Designing a nanobody against the ribonuclease P protein component

The target is the protein component of ribonuclease P from Myxococcia, part of the enzyme that trims the 5′ ends of transfer RNA precursors. The site brings together the target's N-terminal loop, including S8, R10 and I11; an acidic, flexible loop leading into P44 and P45; and a largely helical stretch from F72 to E77, followed by L81.

The target sequence is: MSAGFDKSRRILRRDEFLTTQKSGRRLHAPHLVVIVRERGDGDPPRLGLVTSKKTGNAVRRNRIRRVLREVFRLHPELFPLGCEVVIIARESCPALAFTEACAEIRAAFARRRGGDRTPRASAPSNPPGPGGAAT

The binder is a nanobody of 120 residues, and it starts as: QVQLQESGGGLVQAGGSLRLSCAASGSTENINQMGWYRQAPGKEREFVAGIDWAGNTKYADSVKGRFTISRDNDTVYLQMNSLKPEDTAVYYCAAYVWDFRGGLTWKSYWGQGTQVTVSS

The two are predicted to dock like this:
């Protein structure tokens, strides 16, 4: 169905992939490198995955890619709006479980906020506890 | 499958405020993200603000601190404060539905647009 230049794609084409690797900001996690490039719009995030032959054999690389694609499919909210994201599995990357991959990605993006030169007009404060009844 | 109804546009003096609403109907349970774009005459459409189903937000630099996006179920609001003549545009609501079969695309749905005019 979708062929050619389909901007609704969730998966990066090769040229988009290479541009993101060249100009994106690198976020480091124990087993992954997460590269983020802002597109300048608010469209949904897109994903590219890298596993080198040094990470493992084809079966292992495919398993890592499958886990990372599943994180993207089930938890797109971990990925910032309007961004192209490339995730590189390090040579040391084990057969990551789904929950470990989620945790590493979530932590990498949390550190992005701490490492960004964003003005600190409002200092971090204790969030108000959830008050009252249910939510 | 998703229909979007925008409201709240109009004419306002510079420095004033408006609140846009966008109500989604139809197969709304699969919406992952909604947002606002705008297009001024002779210019390209540009992103204004976005919100995902988990409440994460993003704003264009030109509107940060002045505009606030929020979501209540299937309705998204854009509170626009300290309006400037440069904010004059047709504002379009967008909704994005992820294709969970295969996970390779999303579908976007758009409203008809609502005119915002800021006089100086």
């Amino acid at each position: 169905m979708s062929a050619g230049f389909d901007k609704s794609r969730r998966i990066l084409r090769r040229d988009e992939f290479l541009t993101t690797q060249k100009s994106g900001r690198r976020l480091h996690a124990p087993h992954l490198v997460v590269i983020v490039r802002e597109r300048g719009d608010g469209d949904p995030p897109r994903l590219g995955l890298v596993t080198s032959k040094k990470t493992g054999n084809a079966v292992r690389r495919n398993r890592i890619r499958r886990v990372l694609r599943e994180v993207f499919r089930l938890h797109p909210e971990l990925f910032p709006l309007g961004c192209e994201v490339v995730i590189i599995a390090r040579e040391s990357c084990p057969a990551l479980a789904f929950t470990e991959a989620c945790a590493e990605i979530r932590a990498a993006f949390a550190r992005r906020r701490g490492g960004d030169r964003t003005p600190r007009a409002s200092a971090p404060s204790n969030p108000p506890g959830p008050g009252g009844a249910a939510t | 499958q998703v229909q979007l109804q925008e409201s709240g546009g109009g004419l306002v003096q510079a420095g004033g405020s408006l609140r846009l609403s966008c109500a989604a109907s139809g197969s709304t349970e699969n919406i992952n993200q909604m947002g606002w774009y705008r297009q001024a005459p002779g210019k390209e459409r540009e992103f204004v603000a976005g919100i995902d189903w988990a409440g994460n937000t993003k704003y264009a630099d030109s509107v940060k601190g002045r505009f606030t996006i929020s979501r209540d179920n299937d309705t998204v609001y854009l509170q626009m404060n300290s309006l400037k003549p440069e904010d004059t545009a047709v504002y379009y609501c967008a909704a994005y539905v992820w294709d969970f079969r295969g996970g390779l695309t999303w579908k976007s749905y758009w409203g008809q647009g609502t005119q915002v005019t800021v006089s100086s």

Each chain is numbered sequentially, without an antibody numbering scheme. All structures and binding outcomes here are computed, and none has been measured. Each trial mutates the incumbent, the best design so far, and is compared with it.

Trial 1 makes D52Y/Y96F/T105N, and predicted affinity falls far below the incumbent's. Binder D52, in CDR2, only grazes target E77 and L81. In CDR3, Y96 hydrogen-bonds to target D43 and rests on P44, while T105 lies against S8. Phenylalanine lacks the hydroxyl of Y96, but the variant has no reliable binding pose and the three mutations cannot be separated.

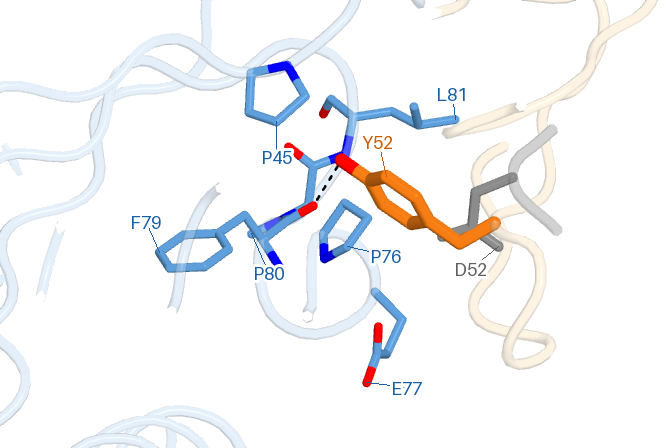
D52Y near target P76, E77 and L81, with the old side chain gray, the new one orange and target residues blue. In every panel, a dashed line is a polar contact in that particular model; the text goes by what most predictions agree on, which may be fewer bonds.

Trial 2 tests L104D in CDR3, and the predicted effect is detrimental. Binder L104 makes a backbone-to-backbone hydrogen bond with target R10 and leans on I11. Aspartate keeps the bond but loses the nonpolar contact. Elsewhere, binder W98 trades target P44 and P45 for R73, and binder N56 loses its bond to E77. A negative charge near arginines apparently does not make up for the leucine.

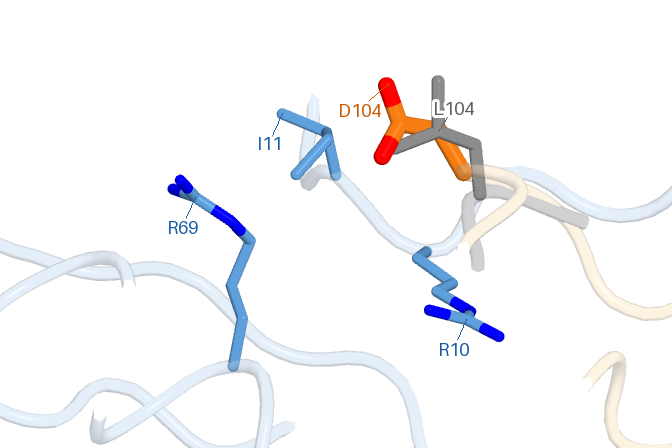
L104D beside target R10, I11 and R69.

In trial 3, the Q33L variant is predicted to be a much weaker binder than the incumbent. Binder Q33, in CDR1, hydrogen-bonds to the backbone of target G42 while touching P44 and L81. The variant cannot be placed with confidence. Leucine could supply nonpolar contact but has no amide, so the hydrogen bond is probably what is missed.

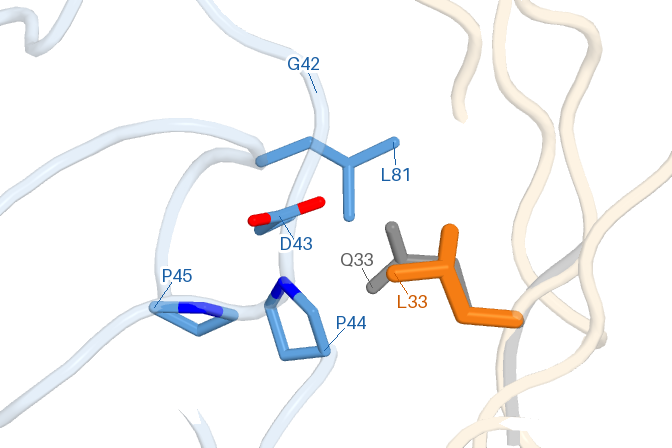
Q33L laid onto the earlier pose, near target G42, P44 and L81.

With D52W in trial 4, the modelled interface binds far worse. The small aspartate sits at the edge of contact with target E77 and L81, and the tryptophan variant finds no dependable pose. A likely reading is that a lightly touching position need not have room for a large ring.

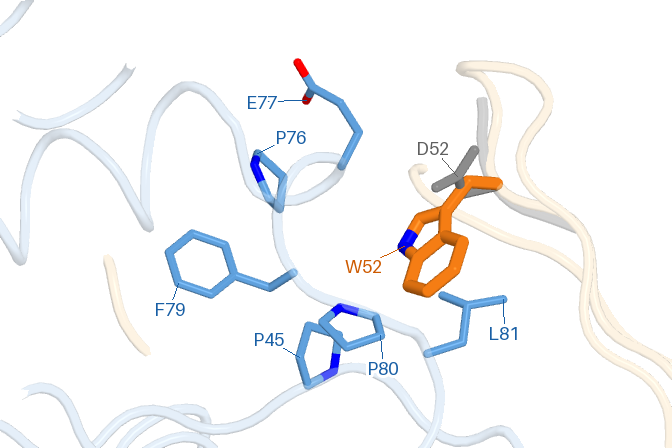
D52W laid onto the earlier pose, near target E77, F79 and L81.

In trial 5, W106L sharply lowers predicted affinity from the incumbent's baseline. Binder W106, in CDR3, spreads across target K7, S8, R10 and P44, and its backbone hydrogen-bonds to that of S8. The leucine variant's placement is uncertain. The broad indole probably bridges the two target loops in a way a smaller side chain cannot.

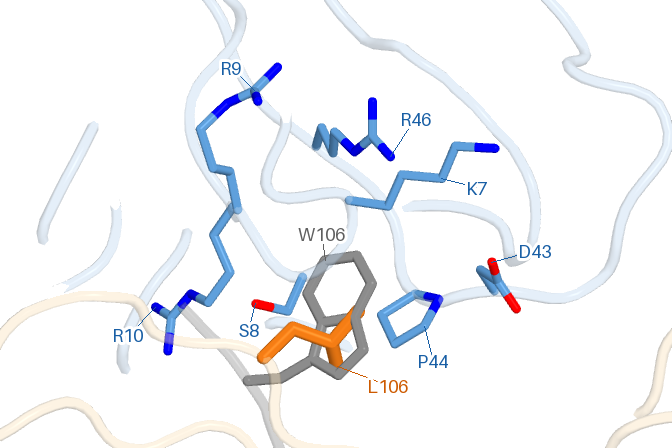
W106L laid onto the earlier pose, among target K7, S8, R10 and P44.

Trial 6 makes L104Q, and predicted affinity decreases. No trustworthy pose remains to show what becomes of the contacts with target R10 and I11. Glutamine is uncharged, which suggests that the trouble with aspartate is at least partly the loss of a hydrophobic side chain.

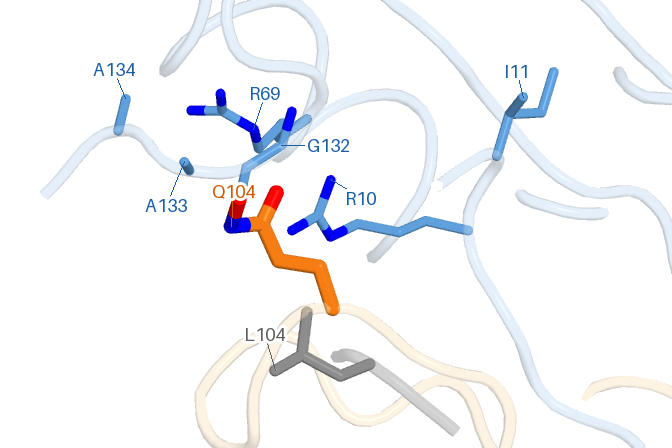
L104Q near target R10, I11 and R69.

Trial 7 tests L104G, which is computed to be severely detrimental. Glycine could still bond to target R10 through its backbone, but offers nothing to I11, and the pose is unresolved. It may do more harm than the polar replacements because it also loosens CDR3.

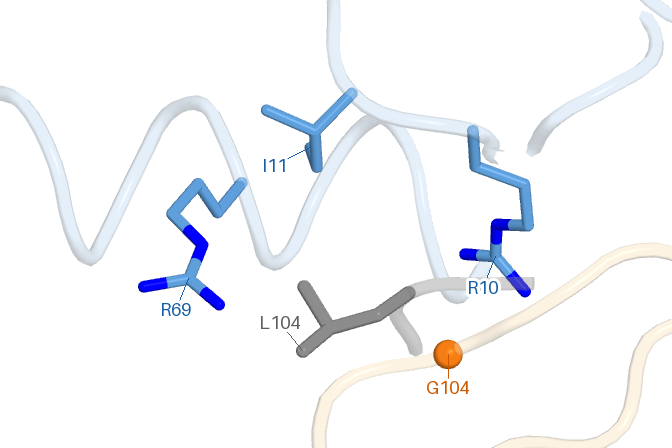
L104G laid onto the earlier pose, beside target R10 and I11.

In trial 8, the T105Q variant is predicted to bind about as well as the incumbent, which stays in place. Threonine rests against target S8, whereas glutamine merely brushes K7 through R10. That side-chain contact seems to contribute little.

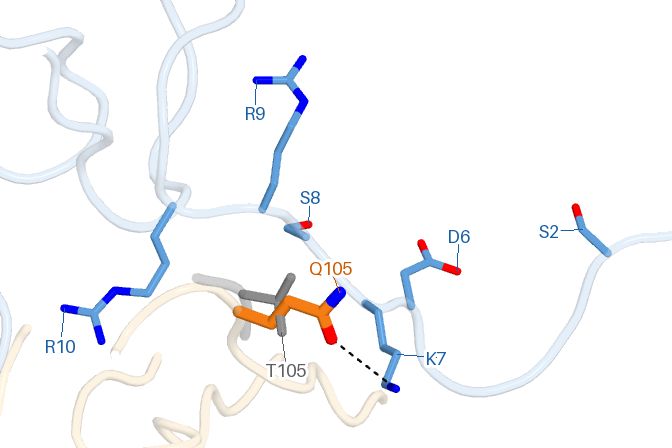
T105Q alongside target K7, S8, R9 and R10.

With D52I in trial 9, the interface is expected to bind worse. The aspartate's faint contact with target E77 and L81 gives way to an uncertain pose. Isoleucine does less damage than tryptophan, consistent with a cramped position that also disfavors nonpolar groups.

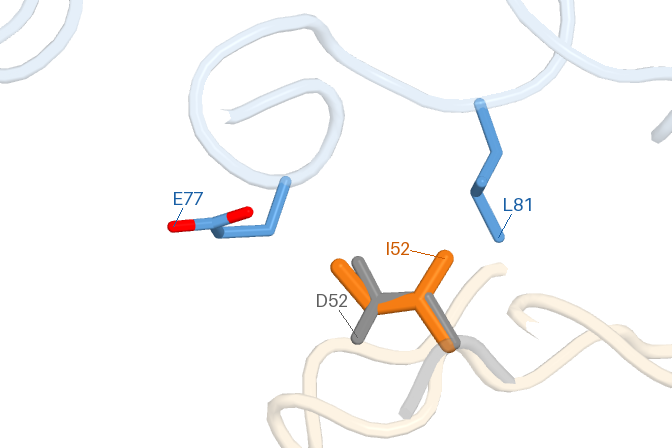
D52I laid onto the earlier pose, near target E77 and L81.

In trial 10, W98L raises predicted affinity, and the variant becomes the incumbent. Binder W98, in CDR3, touches target R10, P44, P45, F72 and P76. Leucine touches F72 and R73, and the whole pose shifts. Binder N32 reaches target P76, D52 meets E77, and L104 moves from R10 and I11 to F72, while Y96 loses its bond to D43. The smaller side chain may let the binder settle differently against the helix. A residue with many contacts is not necessarily the best one for its position.

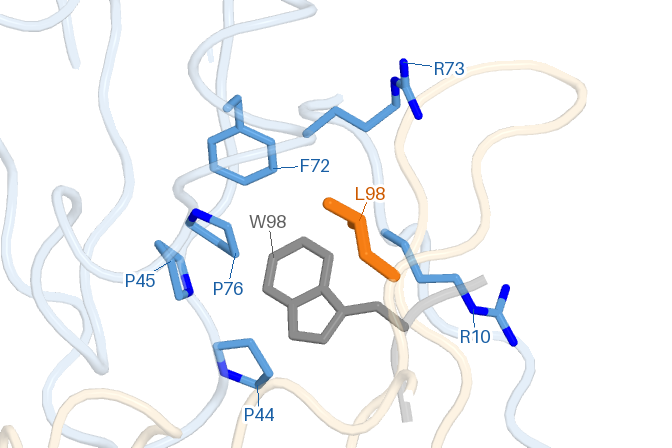
W98L among target R10, P44, P45, F72, R73 and P76.

Trial 11 makes D52N/Y96I/L104Q, and predicted affinity drops far below that of the new incumbent. There, binder D52 lies against target E77 and L81, Y96 against P44, and L104 against R69 and F72. The variant yields no credible pose. L104Q is already unfavorable in the starting design and may contribute, but no single mutation can be blamed.

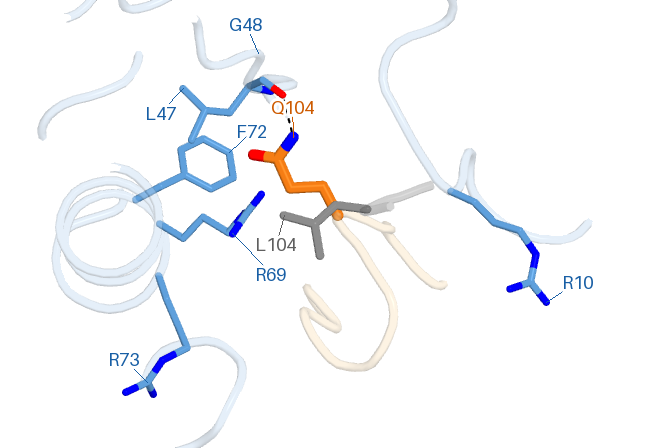
L104Q near target R10, R69, F72 and R73.

Trial 12 tests W53S in CDR2; the predicted effect is negligible, and the mutation is not kept. Tryptophan touches and hydrogen-bonds to target E77, which serine scarcely reaches. Binder D52 and N56 also lose hold of E77, while L98 gains P76. The contacts do not explain why these losses cost so little.

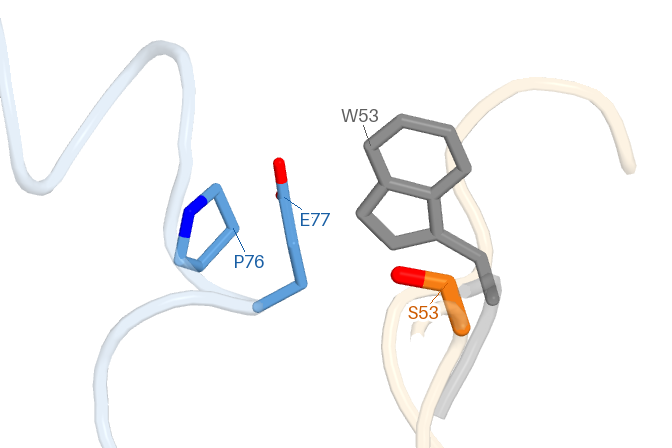
W53S beside target P76 and E77.

In trial 13, the N56K/F100Y/W106Y variant is modelled as a far weaker binder. In the incumbent, binder N56 bonds to the backbone of target E77, and F100 lies on R73. W106 now covers P44, P45, F72 and P76 and bonds to the backbone of P45. The variant has no settled pose. Losing the tryptophan is a plausible cause, given trial 5, but is not isolated.

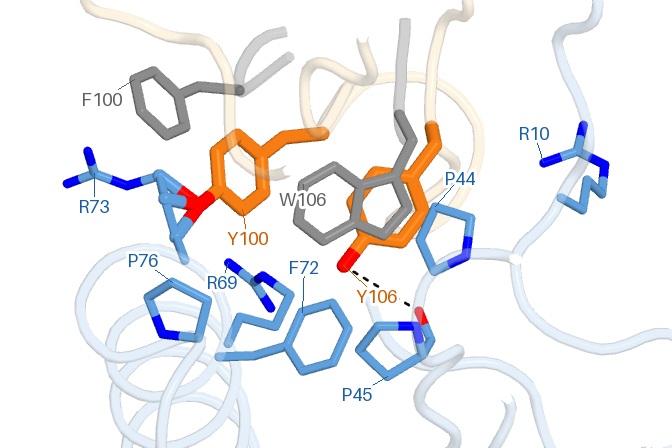
W106Y and F100Y near target P44, P45, F72, R73 and P76.

With Y96E/G102A/G103F in trial 14, the interface is predicted to bind much worse. Binder Y96 rests on target P44, G102 skims I11, and G103 has no stable partner. No convincing pose emerges. A glutamate near target D43 could be repelled, though replacing both glycines could also strain CDR3.

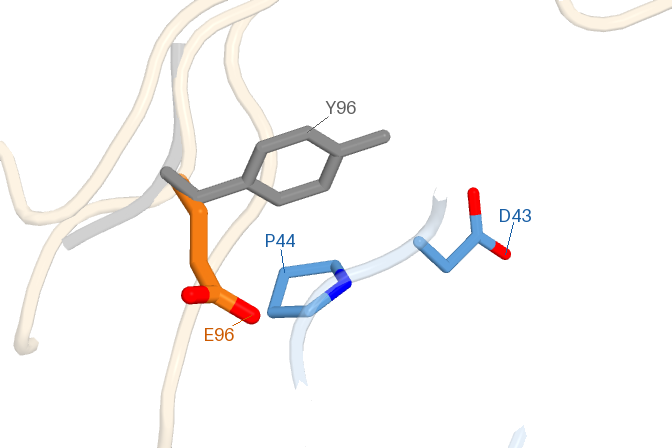
Y96E laid onto the earlier pose, beside target D43 and P44.

In trial 15, K58F lowers predicted affinity by a wide margin. Binder K58, in CDR2, touches target G42 and L81 in the incumbent, and forms a salt bridge with E38 in the starting design. The variant's pose is unreliable. With E38 and D41 nearby, a flexible, positive side chain probably suits this patch better than a rigid, neutral ring.

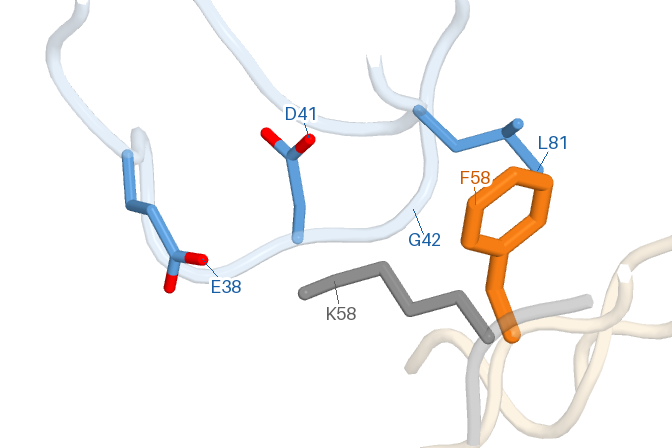
K58F laid onto the earlier pose, near target E38, D41, G42 and L81.

Trial 16 makes N32F in CDR1; predicted affinity increases, and this variant takes over as the incumbent. Asparagine touches only target P76, while phenylalanine extends over P44, P45, P76, E77 and L81. Binder W53 gains P76 and Y96 recovers its bond to D43, although D52 draws back from E77 and L81. Proline rings are good partners for aromatic side chains, and covering this nonpolar patch likely explains the gain.

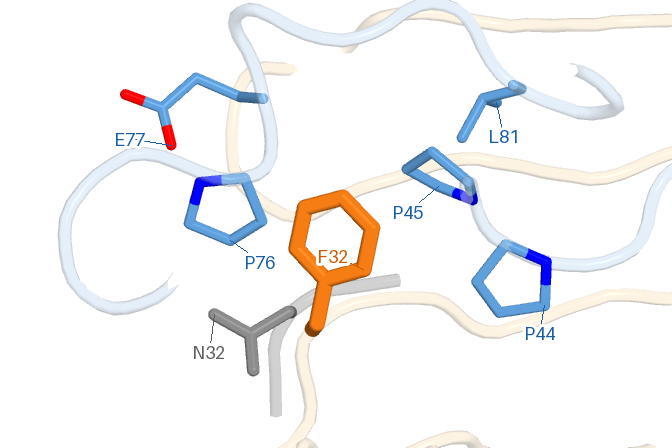
N32F among target P44, P45, P76, E77 and L81.

Trial 17 tests D52N/G103F/T105S; the predicted effect is beneficial, and all three are carried forward. Where binder D52 hardly meets the target, N52 touches E77 and hydrogen-bonds to the backbones of E77 and F79. F103 just brushes R10 and I11, and S105 rests on S8 where threonine rested on R10. The pose shifts again: binder L104 regains its backbone bond with R10, K58 gains D41 and L98 gains P76, while F32 gives up P45, E77 and L81.

Asparagine keeps aspartate's size, sheds a charge near E77 and can donate hydrogen bonds, making it an attractive explanation, but no variant isolates it. D52N and G103F each appear in an earlier, much poorer combination, so a group's outcome says little about its individual members.

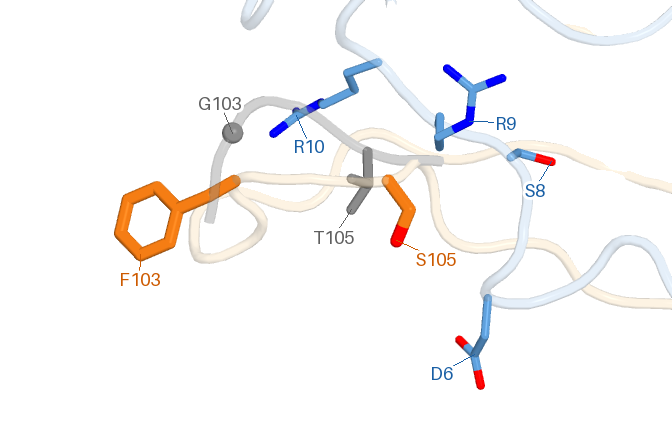
T105S and G103F near target S8, R9 and R10, with the old binder laid onto the variant's pose.

The best design overall carries N32F/D52N/W98L/G103F/T105S. It is predicted to bind far better than the starting design, and its modelled interface is confident.

Its sequence is: QVQLQESGGGLVQAGGSLRLSCAASGSTENIFQMGWYRQAPGKEREFVAGINWAGNTKYADSVKGRFTISRDNDTVYLQMNSLKPEDTAVYYCAAYVLDFRGFLSWKSYWGQGTQVTVSS

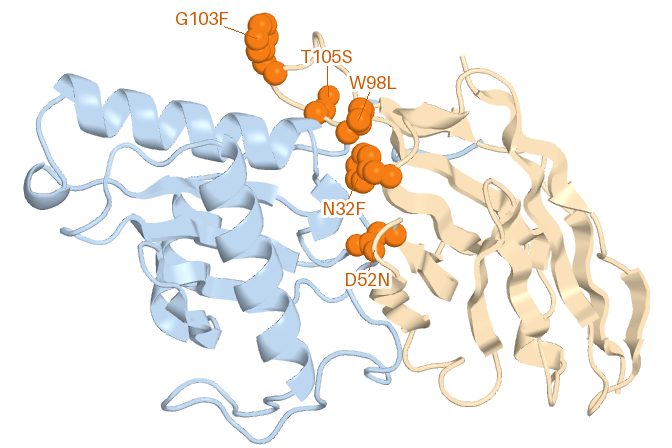
The final complex, with the target pale blue, the binder pale orange and side chains that differ from the start as orange spheres.

For this target, the predictions favor nonpolar cover over the prolines and polar partners around them. An aromatic ring at binder position 32 covers target P44 and P76, and leucine at 98 serves better than tryptophan against the helix. Along the acidic loop, Q33 supplies a hydrogen bond to the G42 backbone and K58 a positive charge for E38, supported by binder Y37, F47 and Y96, whose individual importance is untested. Position 52 appears to suit a small, polar hydrogen-bond donor facing the backbone of E77 and F79.

Against the target's N-terminal loop, the predictions favor tryptophan at 106 and leucine at 104, whose backbones pair with S8 and R10. Positions 53 and 105 look more forgiving. The changes to avoid are bulky or hydrophobic side chains at 52, polar residues or glycine at 104, a smaller side chain at 106, and nonpolar replacements for Q33 or K58.